# An antibody Fv against an EexN family lipoprotein

A tyrosine in a glycine-rich loop, flanked by helices, marks this site on an EexN family lipoprotein from Enterobacteriaceae. Every structure and binding effect here is a computer prediction, not a measurement.

Target: MKSLKYILMGITVLTAAACNAEPEVKTAEWYMQHHDEVLAKYKECKAAQDNSYGGTGYSDDCKNVLKASNQIKDPDFIKALNKVRLEYAKEILNK

Starting design: VH: QVQLQHSGGGLEQPGGSLRISCAASGFIFSKIGMSWVRQAPGKGLQWVSTISGDGSRTHYADSVRGRFTVSRDTSKNMVYLQMNSLRVEDTALYYCVKHFDNFEFWGQGTLVTVSS VL: DIQMTQSPATLSVSPGETVTLSCRASQSVGDELAWYRHKAGQAPMILVSGASRRASGAPARFSGSGYGTEFTLTITSLQSEDFAVYYCLQYNDFPNTFGQGTKVEVK

Here is the predicted structure of the unmutated complex.
Amino acid sequence: MKSLKYILMGITVLTAAACNAEPEVKTAEWYMQHHDEVLAKYKECKAAQDNSYGGTGYSDDCKNVLKASNQIKDPDFIKALNKVRLEYAKEILNK
Amino acid sequence: QVQLQHSGGGLEQPGGSLRISCAASGFIFSKIGMSWVRQAPGKGLQWVSTISGDGSRTHYADSVRGRFTVSRDTSKNMVYLQMNSLRVEDTALYYCVKHFDNFEFWGQGTLVTVSS
Amino acid sequence: DIQMTQSPATLSVSPGETVTLSCRASQSVGDELAWYRHKAGQAPMILVSGASRRASGAPARFSGSGYGTEFTLTITSLQSEDFAVYYCLQYNDFPNTFGQGTKVEVK
């Protein structure tokens, strides 16, 4: 019982860290395969883009997040993204 | 509702100065950048200037750099374009533009005429 | 500065037709490309941003595609309000630059 408990806790910590290990550079192609990362970063990246109004005023990581958000066709992702986009629009419009 | 209201256009002579402004309402002004876009008579659209939402960055078209200054007043939700050393080719309808996510809002435009 | 070249300069078509407009950048702009419809006497209306994301309020008959240097706008089933001038805009770099426009006119 003790060894199995420690193994599960250690495996969970190690597997969580290993499963969430990110490449040094995250490409748009990487984000196409990591939908939850796109959803998590969408608002901050969209806010940065809208603050600068394009150009080089926001990070390459955010450019890749936003490119992927535009190209993922999975219906569950699109539904979740639209919820995030609605939240963002409410923040901007409602003060 | 989002509104972008122009003021300050008019007639000026070459070498003169004019300030045009755009009043914004219906969104959090300090988070969204604003651009000035113009259209000269018989010509296409031309981007003129952009100011970031926090005001930390400004950018200009080559044809106006050094003559025009974009600025903002957050307490009044105003964006200004100070136009100095005006030239006849600056004659145009000037629009302020705000964009966020998949929304974009344009003011009605203000006419600036530069002629001798 | 990035030059944006639109083709054709003028397109003569009938209502109900499907048309494709082209925009070419002198260097890569990624997907940071917008399309506008501009009717005389009105402010320009954004149709597409991010090369392919239809803008809020833009009719479903508009679709954009492209990446890098080559971009298209497709209008299916042209309506009377679609006879206008169309512009592409790159916002990848400052200075932002418009194409010279494509006039879509009734045949």

H: and L: mark the binder's heavy and light chains, and target residues have no prefix. Numbering is sequential along each chain. Each candidate is built on, and compared with, the best so far: the working design.

## Around the tyrosine loop

Q: What follows from H:Gly33→Ala, H:His99→Tyr and L:Arg53→Lys?

A: Predicted affinity falls. H:Ala33 adds packing on Asn51 through Tyr53, and H:Tyr99 lies against Tyr53 as histidine did. In CDR-L2, lysine loses arginine's hydrogen bond to Asn70 while staying near the like-charged Arg85, a possible cost.

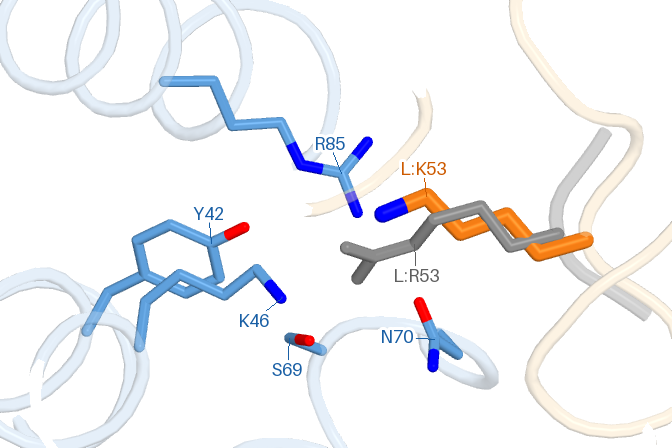
L:Arg53→Lys near Lys46, Asn70 and Arg85, with the old side chain gray, the new one orange and target residues blue. These views use one predicted model apiece and draw its polar contacts as dashes; the text follows the consensus of the predictions, so the two can differ.

Q: How do H:Ser35→Gly and L:Gly50→Lys fare?

A: Predicted affinity falls sharply, and no reliable pose emerges. Glycine removes a side chain that rested on Tyr53. Lysine, replacing a glycine that grazed Asn70, may bring unwelcome charge to a basic surface.

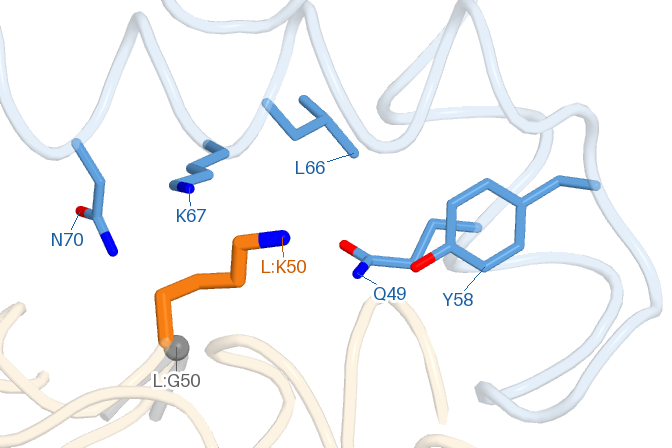
L:Gly50→Lys, laid onto the earlier pose, near Gln49, Lys67 and Asn70.

Q: What about H:Ser35→Met with L:Asn96→Leu?

A: The pair is predicted to stabilize the complex and is carried forward. As before, H:35 packs against Tyr53 and L:96 only brushes it. Less polar surroundings may suit the ring.

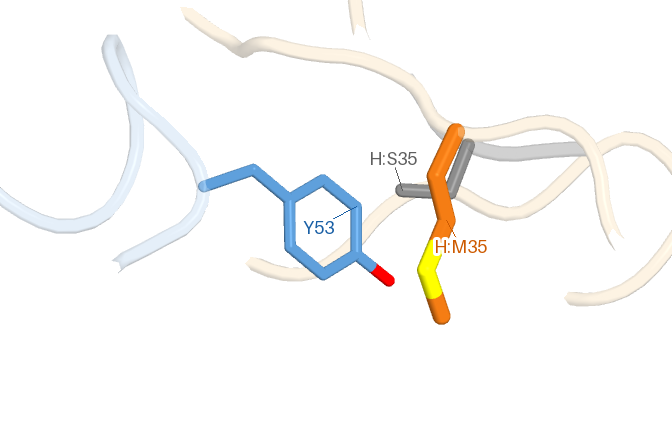
H:Ser35→Met beside Tyr53.

Q: What do H:Gly33→Leu and H:Lys98→Trp do?

A: Predicted affinity decreases. Leucine trades glycine's backbone hydrogen bonds with Asp50 and Asn51 for packing, and tryptophan loses lysine's faint touch on Tyr53. Bulk at H:33 may hinder close backbone approach.

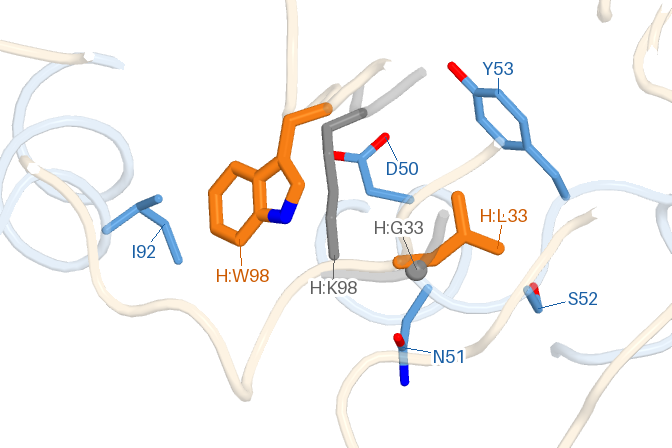
H:Gly33→Leu and H:Lys98→Trp with Asp50 through Tyr53.

## The heavy-chain loops and their light-chain neighbors

Q: What comes of H:Gly53→Asn and H:Phe100→Val?

A: Predicted affinity rises, and both join the working design. H:Asn53 packs on Asn51 instead of hydrogen-bonding to it, while H:Lys31 and H:Gly33 gain backbone bonds there. In CDR-H3, valine keeps Ile92 and exchanges Asp50 and Leu93 for Tyr88. Its compactness may let nearby loops settle.

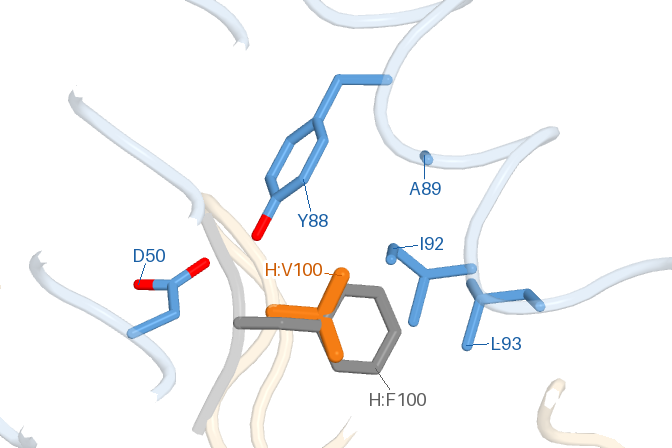
H:Phe100→Val among Asp50, Tyr88, Ile92 and Leu93.

Q: How does the complex respond to H:Val100→Leu and L:Glu32→Gln?

A: Predicted affinity decreases steeply. Leucine additionally reaches Leu93, but H:Lys98 loses its hydrogen bonds to Asp50 and Asn51. Neutral glutamine bonds to Tyr58 and Gln49 yet forfeits glutamate's salt bridge with Lys63. Either substitution could be responsible.

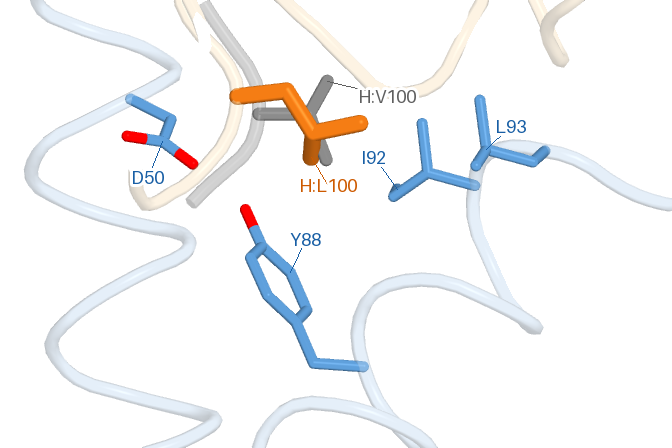
H:Val100→Leu near Tyr88, Ile92 and Leu93.

Q: And H:Met34→Leu with H:His99→Phe?

A: These are predicted to destabilize the complex. H:34 loses its marginal contact with Tyr53, and H:99 exchanges a backbone hydrogen bond to that residue for packing. Ring contact may be poor compensation.

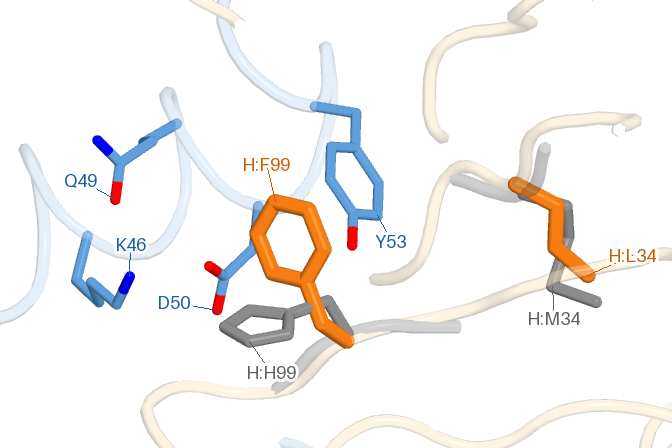
H:His99→Phe and H:Met34→Leu with Asp50 and Tyr53.

Q: What is the effect of H:Lys31→Asp and H:Ile51→Lys?

A: Predicted affinity falls a long way. H:31 loses both its backbone bond to Asn51 and its packing on Ile92, perhaps because aspartate is short and repelled by Glu91. H:51 hardly meets the target in either form.

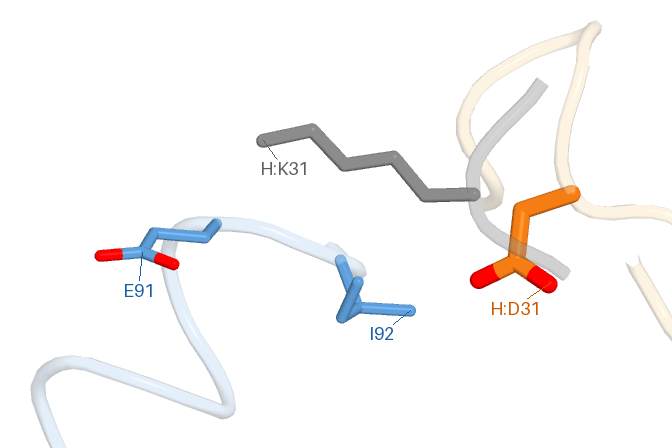
H:Lys31→Asp near Glu91 and Ile92.

Q: Where do H:Ile32→Ala and L:Glu32→Asp lead?

A: Predicted affinity decreases. Alanine gives up a light touch on Ile92. In CDR-L1, aspartate keeps the charge but loses the Tyr58 hydrogen bond and Lys63 salt bridge, suggesting that reach matters too.

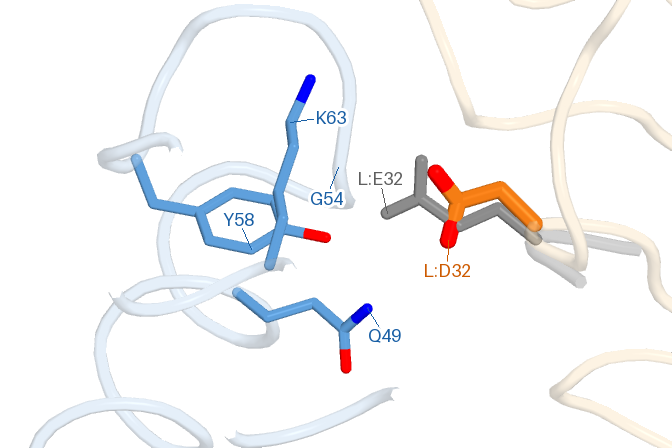
L:Glu32→Asp with Tyr58 and Lys63.

## The helical face and the adjoining loop

Q: What happens with H:Val97→Tyr and H:Asp101→Tyr?

A: Predicted affinity falls heavily, with no dependable pose. H:Val97 made a backbone bond to Tyr53, while H:Asp101 bonded to Tyr42 and Asp50 and paired with Arg85. A bulky neutral ring probably cannot replace that carboxylate.

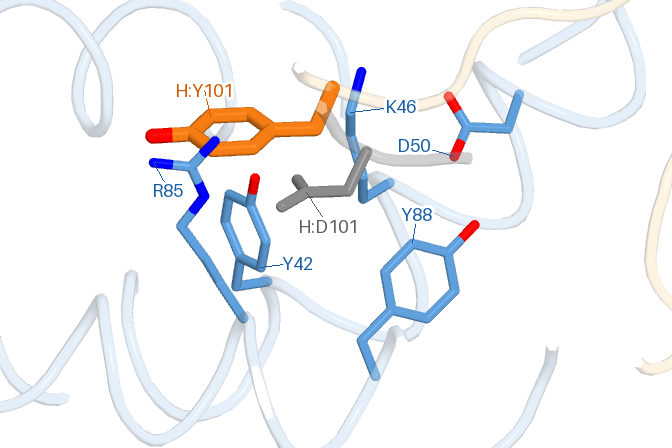
H:Asp101→Tyr, laid onto the earlier pose, among Tyr42, Lys46 and Arg85.

Q: How do H:Phe27→Ile and H:Asn102→Tyr compare with the working design?

A: They are predicted to destabilize the complex greatly. H:27 keeps Leu93 and adds Ile92, and H:102 still packs on Arg85. These contacts do not explain the drop, though H:Lys31 and H:Lys98 lose hydrogen bonds to Asn51.

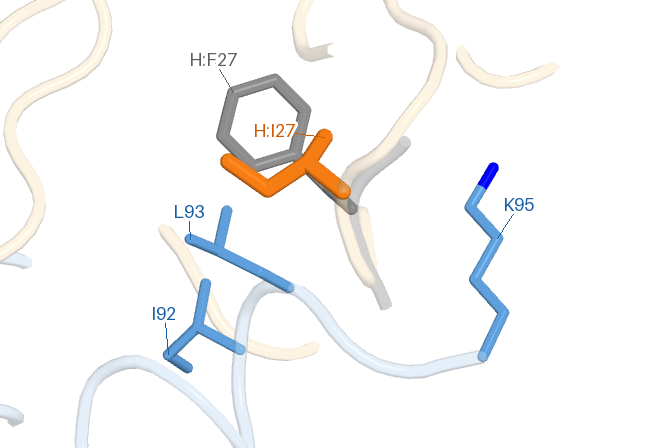
H:Phe27→Ile beside Ile92 and Leu93.

Q: What results from H:His99→Tyr and H:Val100→Phe?

A: Predicted affinity decreases markedly. Tyrosine trades the backbone bond to Tyr53 for packing and a bond to Lys46, and phenylalanine adds Asp50, Ala89 and Leu93. However, H:Lys31 and H:Gly33 lose their bonds to Asn51, so the rings may displace CDR-H1.

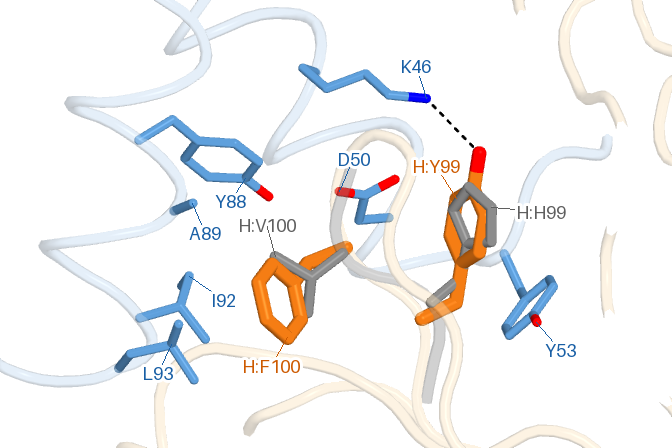
H:Val100→Phe and H:His99→Tyr with Lys46, Asp50, Tyr53 and Ile92.

Q: What about H:Phe27→Tyr with H:Asp101→Gly?

A: Predicted affinity falls drastically, and the pose is uncertain. Tyrosine adds a hydroxyl to a ring that lay on Leu93, and glycine removes the carboxylate facing Tyr42 and Arg85. Both candidates lacking H:Asp101 lose a trustworthy pose, suggesting an anchor, though neither isolates it.

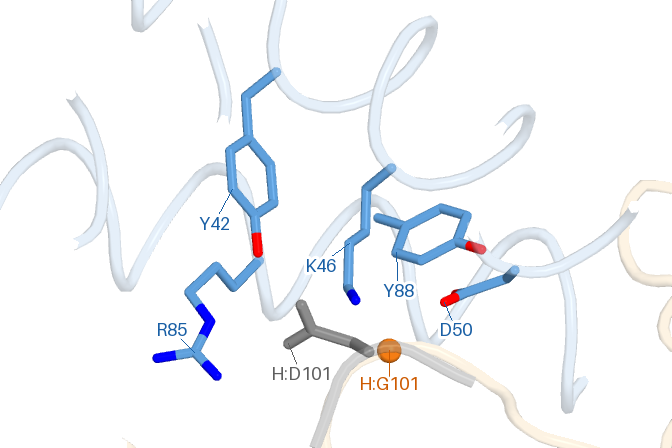
H:Asp101→Gly, laid onto the earlier pose, near Tyr42, Lys46 and Arg85.

Q: What do H:Phe105→Ile and L:Tyr91→Arg bring?

A: Predicted affinity decreases. In CDR-L3, arginine keeps the backbone bond with Gly55 and adds packing on Tyr53. The smaller H:Ile105 loses Leu93, which may be the cost.

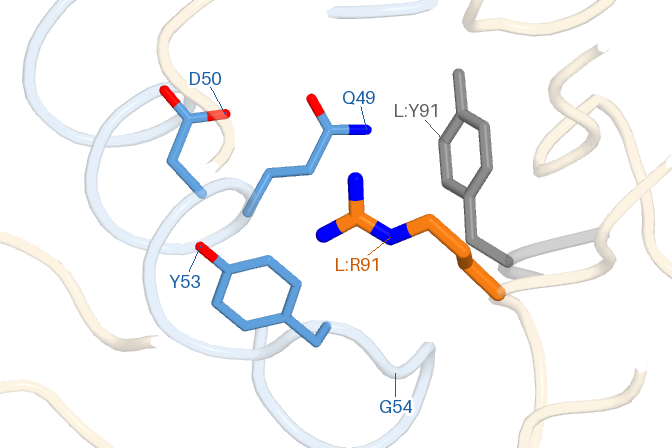
L:Tyr91→Arg near Tyr53 and Gly54.

Q: How do H:Met35→Ser, H:Ser52→Asn and H:His99→Lys fare?

A: Predicted affinity increases, and all three are kept. The restored serine still packs on Tyr53, so methionine is not essential, and H:52 still only skims Asn51. H:Lys99 replaces a backbone bond to Tyr53 with packing on Asp50 and Tyr53. A flexible, positive chain may suit this acidic neighbor better than a ring.

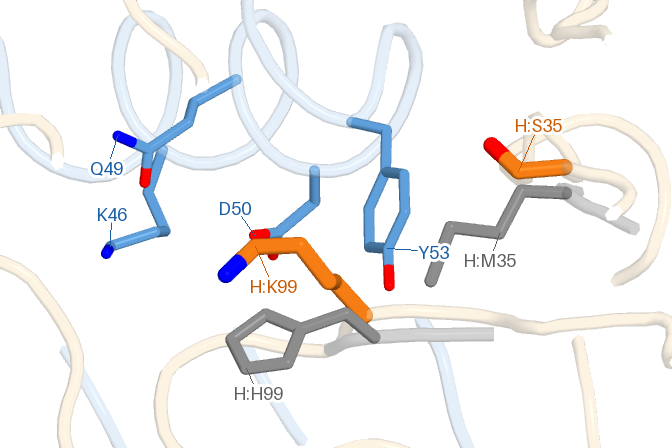
H:His99→Lys and H:Met35→Ser with Asp50 and Tyr53.

Q: What follows from H:Gly26→Ser and H:Val100→Leu?

A: The pair is predicted to destabilize the complex severely. H:26 loses its backbone bond with Asn94, and H:Ile28 loses its own with Ile92, perhaps because CDR-H1 needs glycine's flexibility. Leucine packs on Ile92 just as valine did.

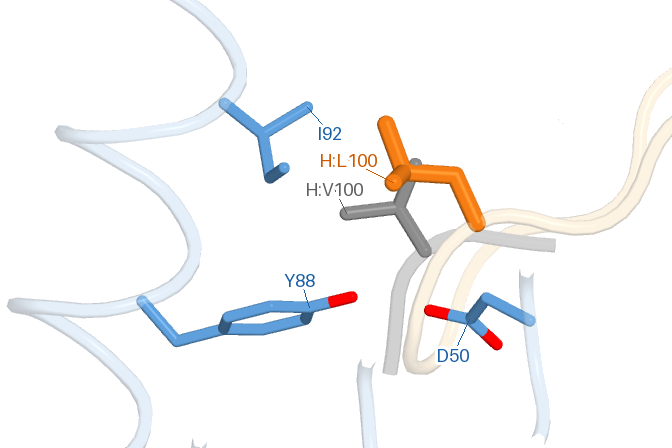
H:Val100→Leu near Tyr88 and Ile92.

Q: What do H:Ser56→Gly and L:Gly50→Glu do?

A: Predicted affinity rises, and both are retained. H:56 has no lasting target contact either way. Where glycine only grazed Asn70, L:Glu50 makes a backbone bond to it and a salt bridge with Lys46. That pairing plausibly drives the gain, although H:Asp101 loses its bridge with Arg85.

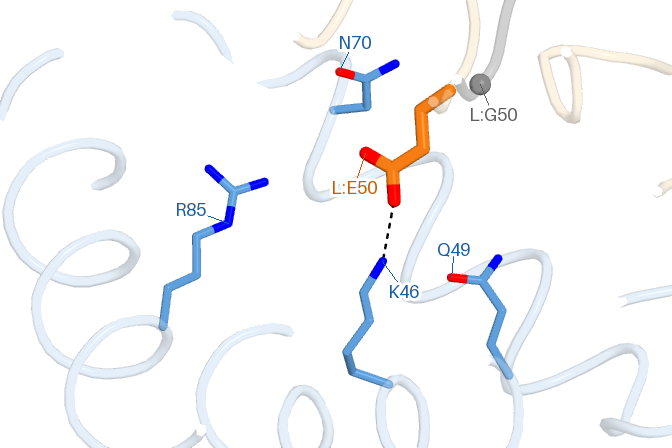
L:Gly50→Glu among Lys46, Asn70 and Arg85.

## What the target wants

This last candidate is the best overall, with a confidently modelled interface and predicted affinity far above the start. It carries H:Ser52→Asn, H:Gly53→Asn, H:Ser56→Gly, H:His99→Lys, H:Phe100→Val, L:Gly50→Glu and L:Asn96→Leu.

Final design: VH: QVQLQHSGGGLEQPGGSLRISCAASGFIFSKIGMSWVRQAPGKGLQWVSTINNDGGRTHYADSVRGRFTVSRDTSKNMVYLQMNSLRVEDTALYYCVKKVDNFEFWGQGTLVTVSS VL: DIQMTQSPATLSVSPGETVTLSCRASQSVGDELAWYRHKAGQAPMILVSEASRRASGAPARFSGSGYGTEFTLTITSLQSEDFAVYYCLQYNDFPLTFGQGTKVEVK

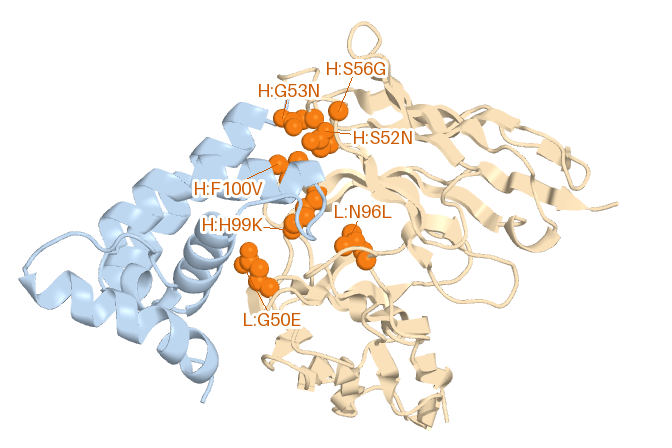
The whole final complex, target pale blue and binder pale orange, with side chains that differ from the start as orange spheres.

Substitutions came in groups, so individual preferences are inferences. The predictions favor acidic side chains facing the target's lysines: H:Asp101 and L:Glu50 at Lys46, and the full length of L:Glu32 at Lys63.

Around Tyr53, they favor packing from L:Leu96, H:Val97 and H:Lys99, with serine or methionine at H:35. H:Gly33 and H:Lys98 supply hydrogen bonds to the Asp50–Asn51 stretch. At Ile92 and Leu93, they favor compact H:Val100 alongside H:Phe27 and H:Phe105, with H:Gly26 bonding to Asn94.

They disfavor side chains at H:33, phenylalanine or tyrosine at H:99, anything larger than valine at H:100, aspartate at H:31, lysine at L:50 and removal of the carboxylate at H:101. Extra packing often fares worse when hydrogen bonds to Asp50 and Asn51 are lost with it.